# Side-chain preferences of a minibinder against a PilZ domain-containing protein

The binder covers a surface on a PilZ domain-containing protein from Desulfuromonadia that takes in a loop rich in arginine and lysine, strands bearing aromatic and aliphatic side chains, and a second loop of mixed character. All structures and binding effects described here are computed, and none has been measured.

Target sequence: MTTRVVRGQERKSRRLKARFGVEDLSRIAFLGNASVAGAWVITGQPERVGTLLRLCIYLPDGEEVLVRGRVQWAKKIPPNLIRLSKNAGMGIKFTRFESGLSLFSDYLATLRF

Starting design, a helical minibinder of 75 residues: MKPIEEMSPGEVFALYDEYLDKYKTPEEMFNEAIKLLKKDPNSPETQAFVFFFYILYIDDDKLIKKFEKEVKKLQ

Structure prediction before any mutation:
């Protein structure tokens, strides 16, 4: 999530890095809005709605969050354009944290202030 | 540089970190993206840079609208 707090010239939004996939973590994405309940996964090649995915979310300090989730919505980017549209990628509802829930929750709490 | 769609996940993350380190403000990335589009809109470097610009600022409606307006002037 990028609920930005502008603090002069050096503070800016940073997208969390993620890997994801159905059977492995071979795919790459960046997160938009996120909570412990789900995330917007920004990717040019989303999975179909209903697909169960595994995600590894990389926190800025290098810690990893492993979570499973289901695709709730998906919006594909046209192949001949690099531009992303509003809500490009997919919305994931998290169904089970394999590890890192406390780390993720603590990180997200820092963004509210 | 090879096209971003041919990069491994590690390569993409490294390039993202490089751009984040080199370009500290949205204005810096905006200006560089326009410069690259003027020079060679189809190069892998231009495509990758514009992709990361969108990744970072997709929810900044004013900035994205301004960017797209400038891009139309190049066409």
């Amino acid at each position: 999530m990028t609920t930005r707090v502008v603090r002069g010239q050096e503070r800016k939004s940073r997208r969390l890095k993620a890997r994801f996939g159905v059977e492995d973590l071979s795919r790459i994405a960046f997160l938009g809005n996120a909570s412990v309940a789900g995330a917007w996964v920004i990717t040019g090649q989303p999975e179909r709605v209903g697909t169960l995915l595994r995600l590894c979310i990389y926190l800025p300090d290098g810690e990893e969050v492993l979570v499973r989730g289901r695709v709730q919505w998906a919006k594909k980017i046209p192949p001949n354009l690099i531009r992303l549209s509003k809500n490009a990628g997919m919305g994931i509802k998290f169904t089970r944290f394999e590890s890192g829930l406390s780390l993720f929750s603590d990180y997200l709490a820092t963004l509210r202030f | 540089m090879k096209p971003i769609e041919e990069m491994s996940p590690g390569e993409v993350f490294a390039l993202y970190d490089e751009y984040l380190d080199k370009y500290k403000t949205p204005e810096e990335m905006f200006n560089e993206a326009i410069k690259l589009l003027k020079k060679d809109p189809n190069s892998p470097e231009t495509q990758a840079f514009v992709f990361f610009f969108y990744i970072l600022y997709i929810d900044d409606d004013k900035l994205i609208k301004k960017f797209e307006k400038e891009v139309k002037k190049l066409q």

Each round mutates the working design, the best one so far, and is compared with it.

## Helix 3 and the following loop

In round 1, the binder carrying Tyr54Gln is predicted to outperform the starting design in binding the target. Tyr54, on helix 3, lies against target Arg83 and Leu84. The glutamine instead hydrogen-bonds to the backbone of target Leu81 and touches Ile82, while binder Leu20 loses contact with target Lys12. A flexible amide plausibly suits the exposed backbone of this loop better than a bulky ring. Gln54 enters the working design.

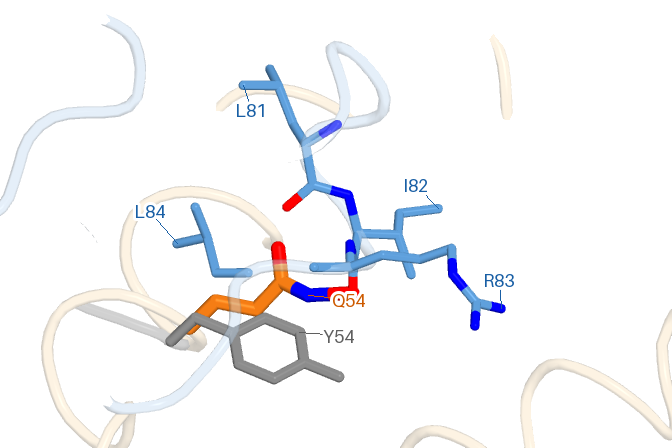
Tyr54Gln beside target Leu81, Ile82, Arg83 and Leu84, with the old side chain gray, the new one orange and target residues blue. Each close-up shows one of several predicted models, with close polar atoms joined by dashes; the text goes by what most predictions agree on, which may be fewer bonds.

Round 2 assesses the Gln47Arg variant, whose computed binding is on par with that of the working design. On helix 3, Gln47 only grazes target Leu81, whereas the longer arginine rests against it. The added contact brings no evident benefit, and Gln47 stays.

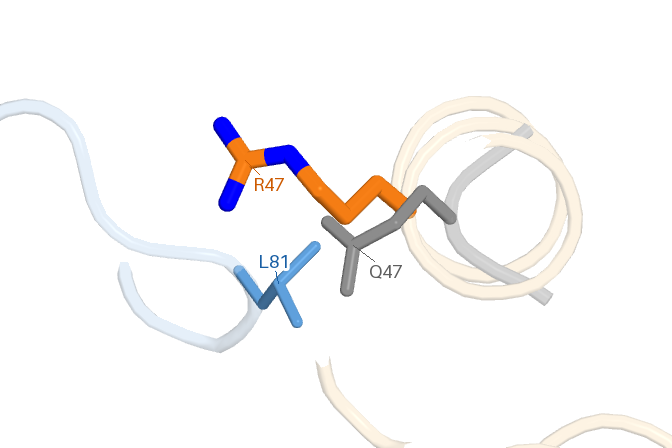
Gln47Arg with target Leu81.

The predicted effect of Asp59Met, in round 3, is weaker binding. Asp59, in the loop after helix 3, forms a salt bridge with target Arg15 and touches Trp40. Methionine keeps the Trp40 contact and reaches target Lys86, but cannot pair with a charge. Binder Ile58 also parts from target Ile42. New contacts from binder Leu20, Pro26 and Glu27 to target Arg11 and Lys12 apparently fail to compensate, and Asp59 is retained.

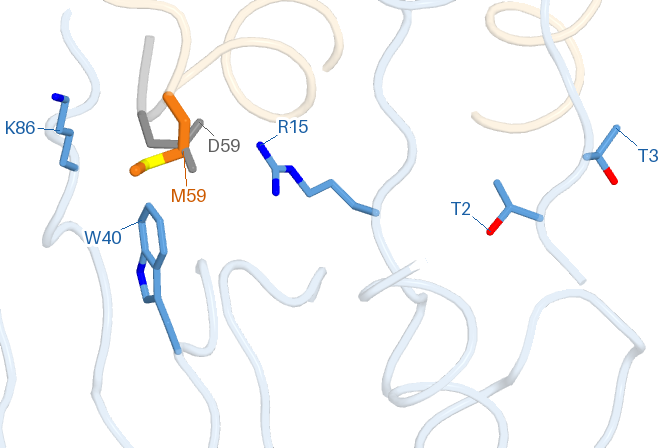
Asp59Met with target Arg15, Trp40 and Lys86 among the residues drawn.

In round 4, the binder carrying Ile55Val and Ile64Met is predicted to bind better than the working design. Val55, on helix 3, preserves the backbone hydrogen bond to target Arg15 and the contact with Phe30, but no longer reaches Ile42. Position 64, on helix 4, has no persistent target contact with either side chain. The contacts do not explain the gain, and neither mutation can be credited alone. Both are carried forward.

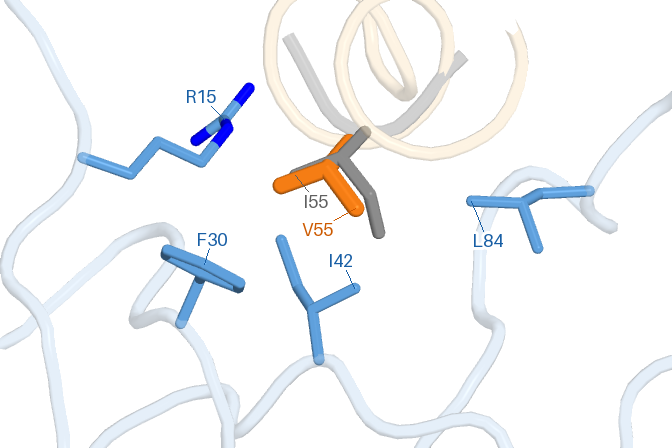
Ile55Val with target Arg15, Phe30, Ile42 and Leu84.

Round 5 examines Leu56Gln, and its modelled binding is stronger than that of the working design. Leu56, on helix 3, leans on target Lys12. Glutamine exchanges this contact for a hydrogen bond to the backbone of target Ser13, while the main-chain bond to Arg15 persists. Elsewhere, binder Val12 gains contact with target Phe30, binder Ile58 leaves target Lys86, and binder Lys24 no longer sits near the like charge of target Arg11. The new hydrogen bond and reduced repulsion may both contribute. Gln56 is adopted.

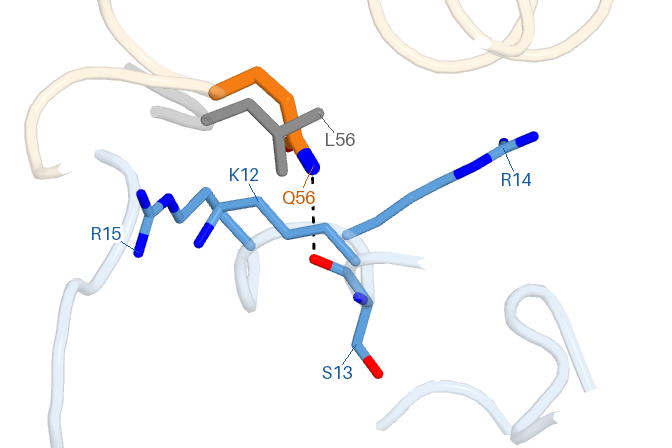
Leu56Gln with target Lys12, Ser13, Arg14 and Arg15.

## Helix 4 and the end of helix 3

Glu68Leu, in round 6, is expected to make binding neither stronger nor weaker. Glu68, on helix 4, brushes target Arg83, and leucine settles against Ile82 instead. As in round 2, extra nonpolar contact with this target loop appears to add little. Glu68 remains.

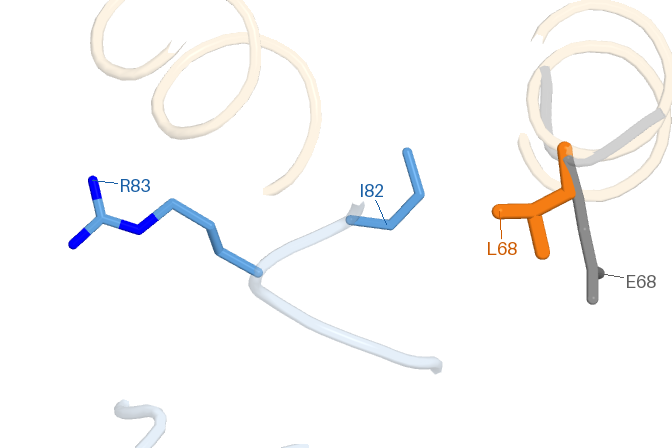
Glu68Leu with target Ile82 and Arg83.

In round 7, the binder carrying Tyr57Phe and Lys65Gln matches the working design in predicted binding. Either ring at position 57, on helix 3, lies against target Lys12, suggesting that the hydroxyl is dispensable. Position 65, on helix 4, stays clear of the target, and binder Ile58 loses contact with target Leu84. Neither mutation is kept.

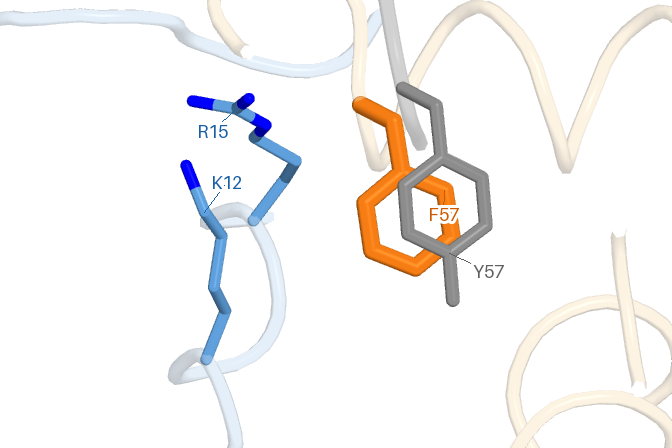
Tyr57Phe with target Lys12 and Arg15.

## Helix 1 opposite the basic residues

Round 8 assesses Asp17Ser, whose computed binding is far weaker than that of the working design. Asp17, on helix 1, forms salt bridges with target Arg14 and Lys17. Serine offers only a hydrogen bond to Lys17. Although binder Leu20 gains a backbone hydrogen bond to target Arg14, this seems a poor substitute for charge pairing, and the mutation is dropped.

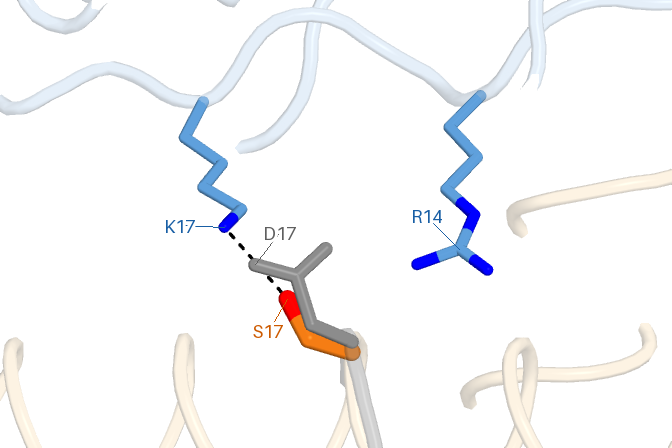
Asp17Ser with target Arg14 and Lys17.

The expected effect of Asp17Asn, in round 9, is weaker binding. Asparagine is close to aspartate in shape and still reaches target Arg14 and Lys17, but through neutral hydrogen bonds. Taken with the larger loss for serine, this suggests that reach helps and that the negative charge adds more. Asp17 stays.

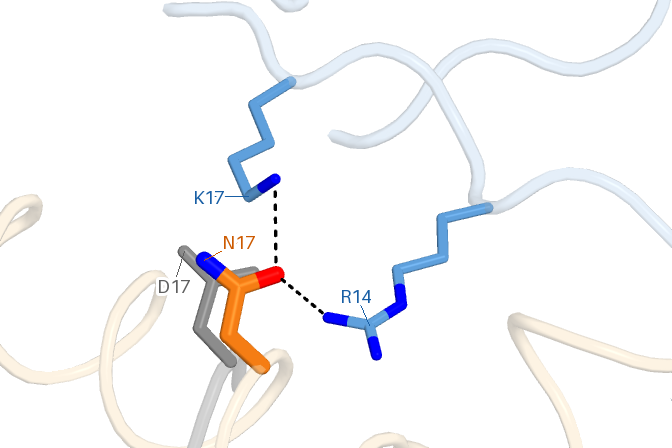
Asp17Asn with target Arg14 and Lys17.

## Helix 2

In round 10, the binder carrying Leu37Lys is predicted to bind about as well as the working design. Neither side chain at this helix 2 position makes lasting contact with the target, which is consistent with the lack of effect. Leu37 is retained.

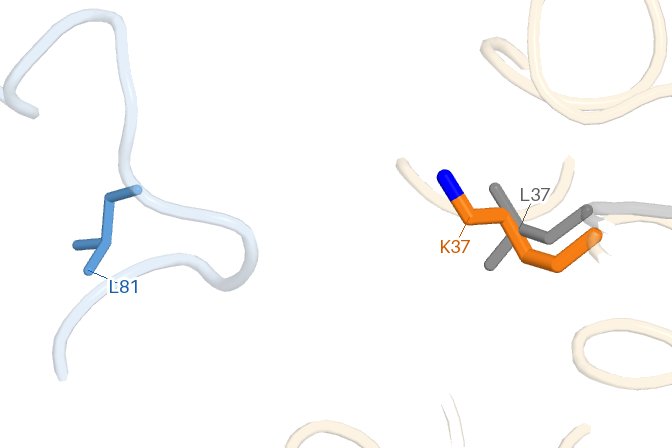
Leu37Lys with target Leu81.

## Around target Phe30 and Arg15

Round 11 examines Val55Met, and its modelled binding is weaker than that of the working design. Methionine keeps valine's backbone hydrogen bond to target Arg15 and its contact with Phe30, and adds packing against Arg15 and Ile42. Binder Ile58, however, loses its own contact with target Ile42. The longer side chain may crowd a space that valine fills adequately, and Val55 stays.

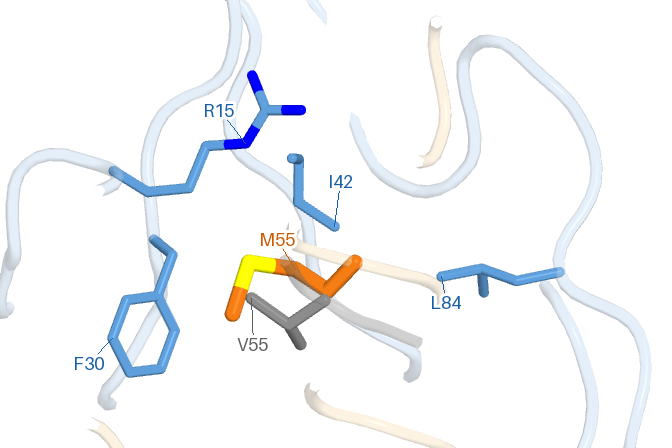
Val55Met with target Arg15, Phe30, Ile42 and Leu84.

Tyr16Leu, in round 12, is expected to weaken binding greatly. Tyr16, on helix 1, nestles against target Arg14, Arg15, Lys17 and Phe30 and hydrogen-bonds to the Arg15 backbone. Leucine retains only the Phe30 contact, and binder Val12 and Phe52 both lose theirs with that ring. Tyrosine thus appears to link the basic loop to the hydrophobic patch while supporting the packing nearby. It is retained.

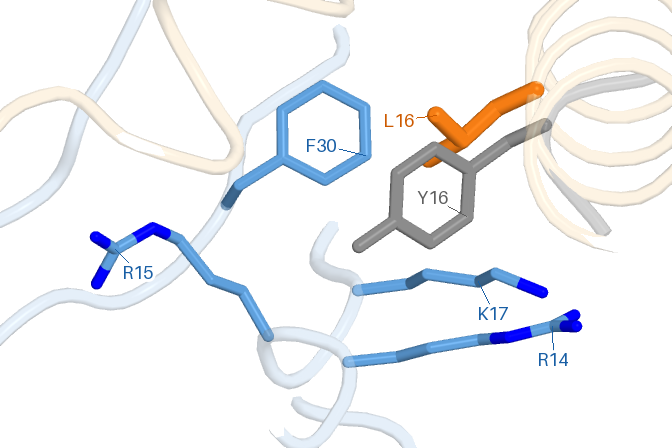
Tyr16Leu with target Arg14, Arg15, Lys17 and Phe30.

In round 13, the binder carrying Phe13Leu and Gln47Glu is predicted to fall far short of the working design in binding. Phe13, on helix 1, spans target Lys17, Arg19, Ile28, Phe30 and Tyr58, whereas leucine reaches only Lys17 and Phe30. Binder Val12 also separates from target Phe30, and Glu47 loses the glutamine's faint contact with target Leu81. Removing the broad ring is the more plausible cause, although the mutations are not tested separately. Both are discarded.

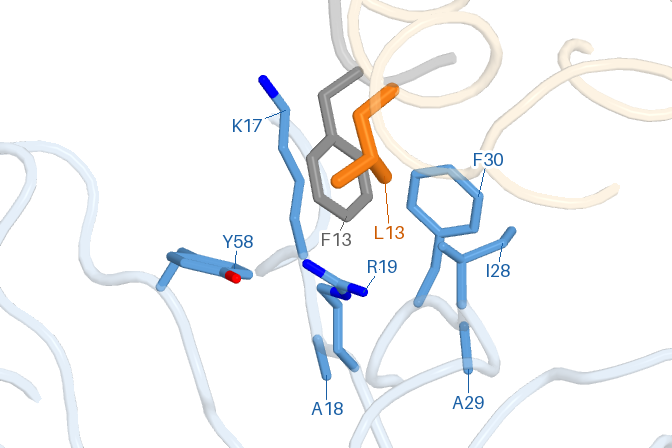
Phe13Leu with target Lys17, Arg19, Ile28, Phe30 and Tyr58 among the residues drawn.

Round 14 assesses Asp59Asn with Phe67Trp, and computed binding is weaker than that of the working design. Asp59 by now forms salt bridges with target Lys12 and Arg15, while asparagine merely rests on Trp40. On helix 4, Trp67 skims target Ile82, where Phe67 has no regular contact. Binder Asp17 gains a backbone hydrogen bond to target Arg14, and binder Ile58 loses contact with target Ile42. Loss of the charge would fit round 3, but the tryptophan may share responsibility. Neither mutation is kept.

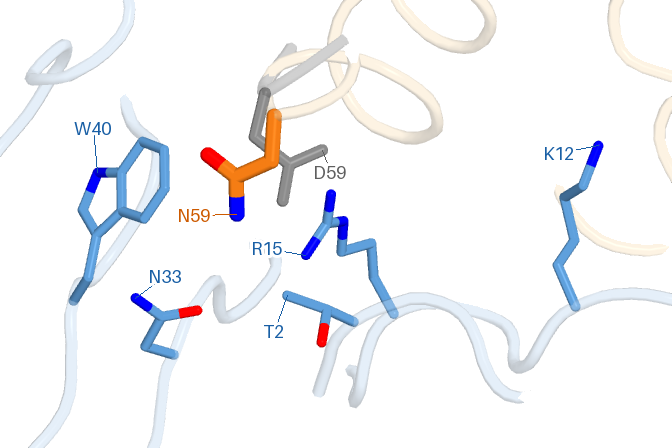
Asp59Asn with target Lys12, Arg15 and Trp40 among the residues drawn.

The predicted effect of Tyr16His, in round 15, is weaker binding. Like leucine, histidine holds only target Phe30, giving up the Arg15 backbone hydrogen bond and the packing along the basic side chains. Binder Val12 again loses target Phe30, but Phe52 does not, which may explain the milder decline. A smaller ring seems unable to replace tyrosine's reach and hydroxyl, so Tyr16 stays.

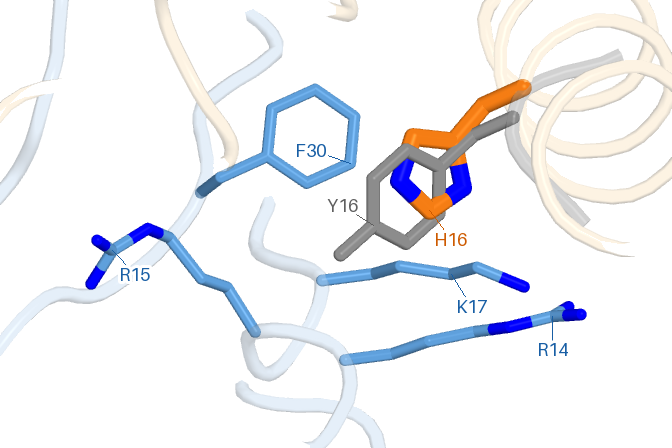
Tyr16His with target Arg14, Arg15, Lys17 and Phe30.

In round 16, the binder carrying Val50Thr and Gln56Asn, both on helix 3, underperforms the working design in predicted binding. Asn56 makes the same hydrogen bonds to target Ser13 and Arg15 as glutamine. Thr50 loses valine's marginal contact with target Leu81, and binder Ile58 parts from target Ile42. These small changes do not clearly account for the result or assign it to either mutation, and neither is adopted.

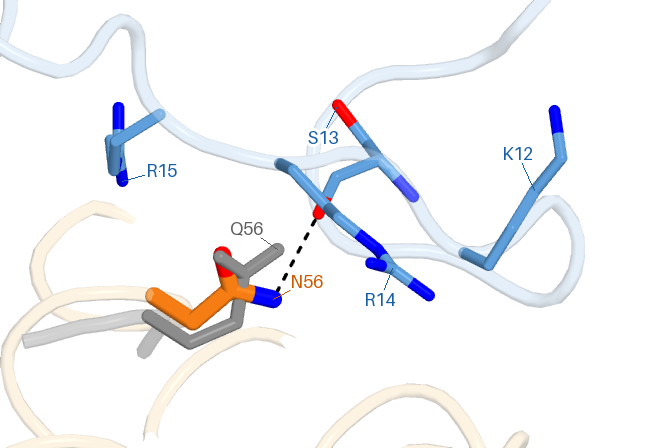
Gln56Asn with target Lys12, Ser13, Arg14 and Arg15.

## The resulting interface

The best design is the one from round 5, carrying Tyr54Gln, Ile55Val, Leu56Gln and Ile64Met. It is predicted to bind far better than the starting design, and its interface is modelled with confidence.

Final sequence: MKPIEEMSPGEVFALYDEYLDKYKTPEEMFNEAIKLLKKDPNSPETQAFVFFFQVQYIDDDKLMKKFEKEVKKLQ

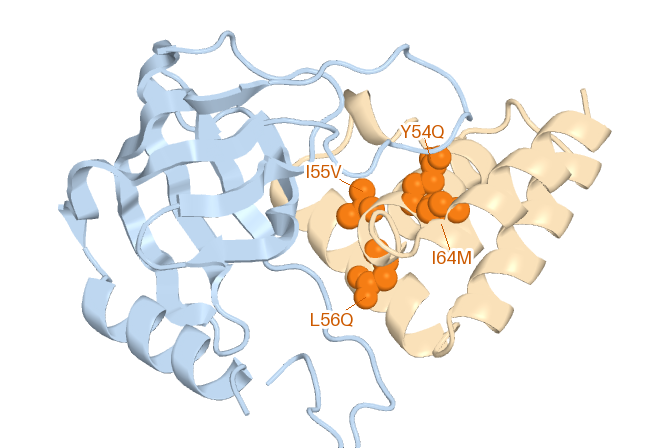
The whole final complex, with the target pale blue, the binder pale orange and side chains that differ from the start shown as orange spheres.

## What the target asks of a binder

The predictions favor large aromatic side chains on helix 1 over the strands around target Phe30. Binder position 16 prefers tyrosine, which also bonds to the target Arg15 backbone, and position 13 probably needs phenylalanine. They also favor aspartate at binder position 17, facing target Arg14 and Lys17, and at position 59, facing target Lys12 and Arg15.

On helix 3, glutamines at positions 54 and 56 are favored, each bonding to the backbone of a target loop, with a compact hydrophobic residue such as valine between them. Binder Ile58 lies against target Trp40, Ile42 and Leu84. It is never mutated, but its Ile42 contact disappears in several variants with weaker predicted binding and may be worth preserving.

The predictions argue against neutralizing Asp17 or Asp59, shrinking the helix 1 aromatics, or placing methionine at position 55. Added packing against target Leu81 or Ile82 from binder positions 47 or 68 brings no computed advantage.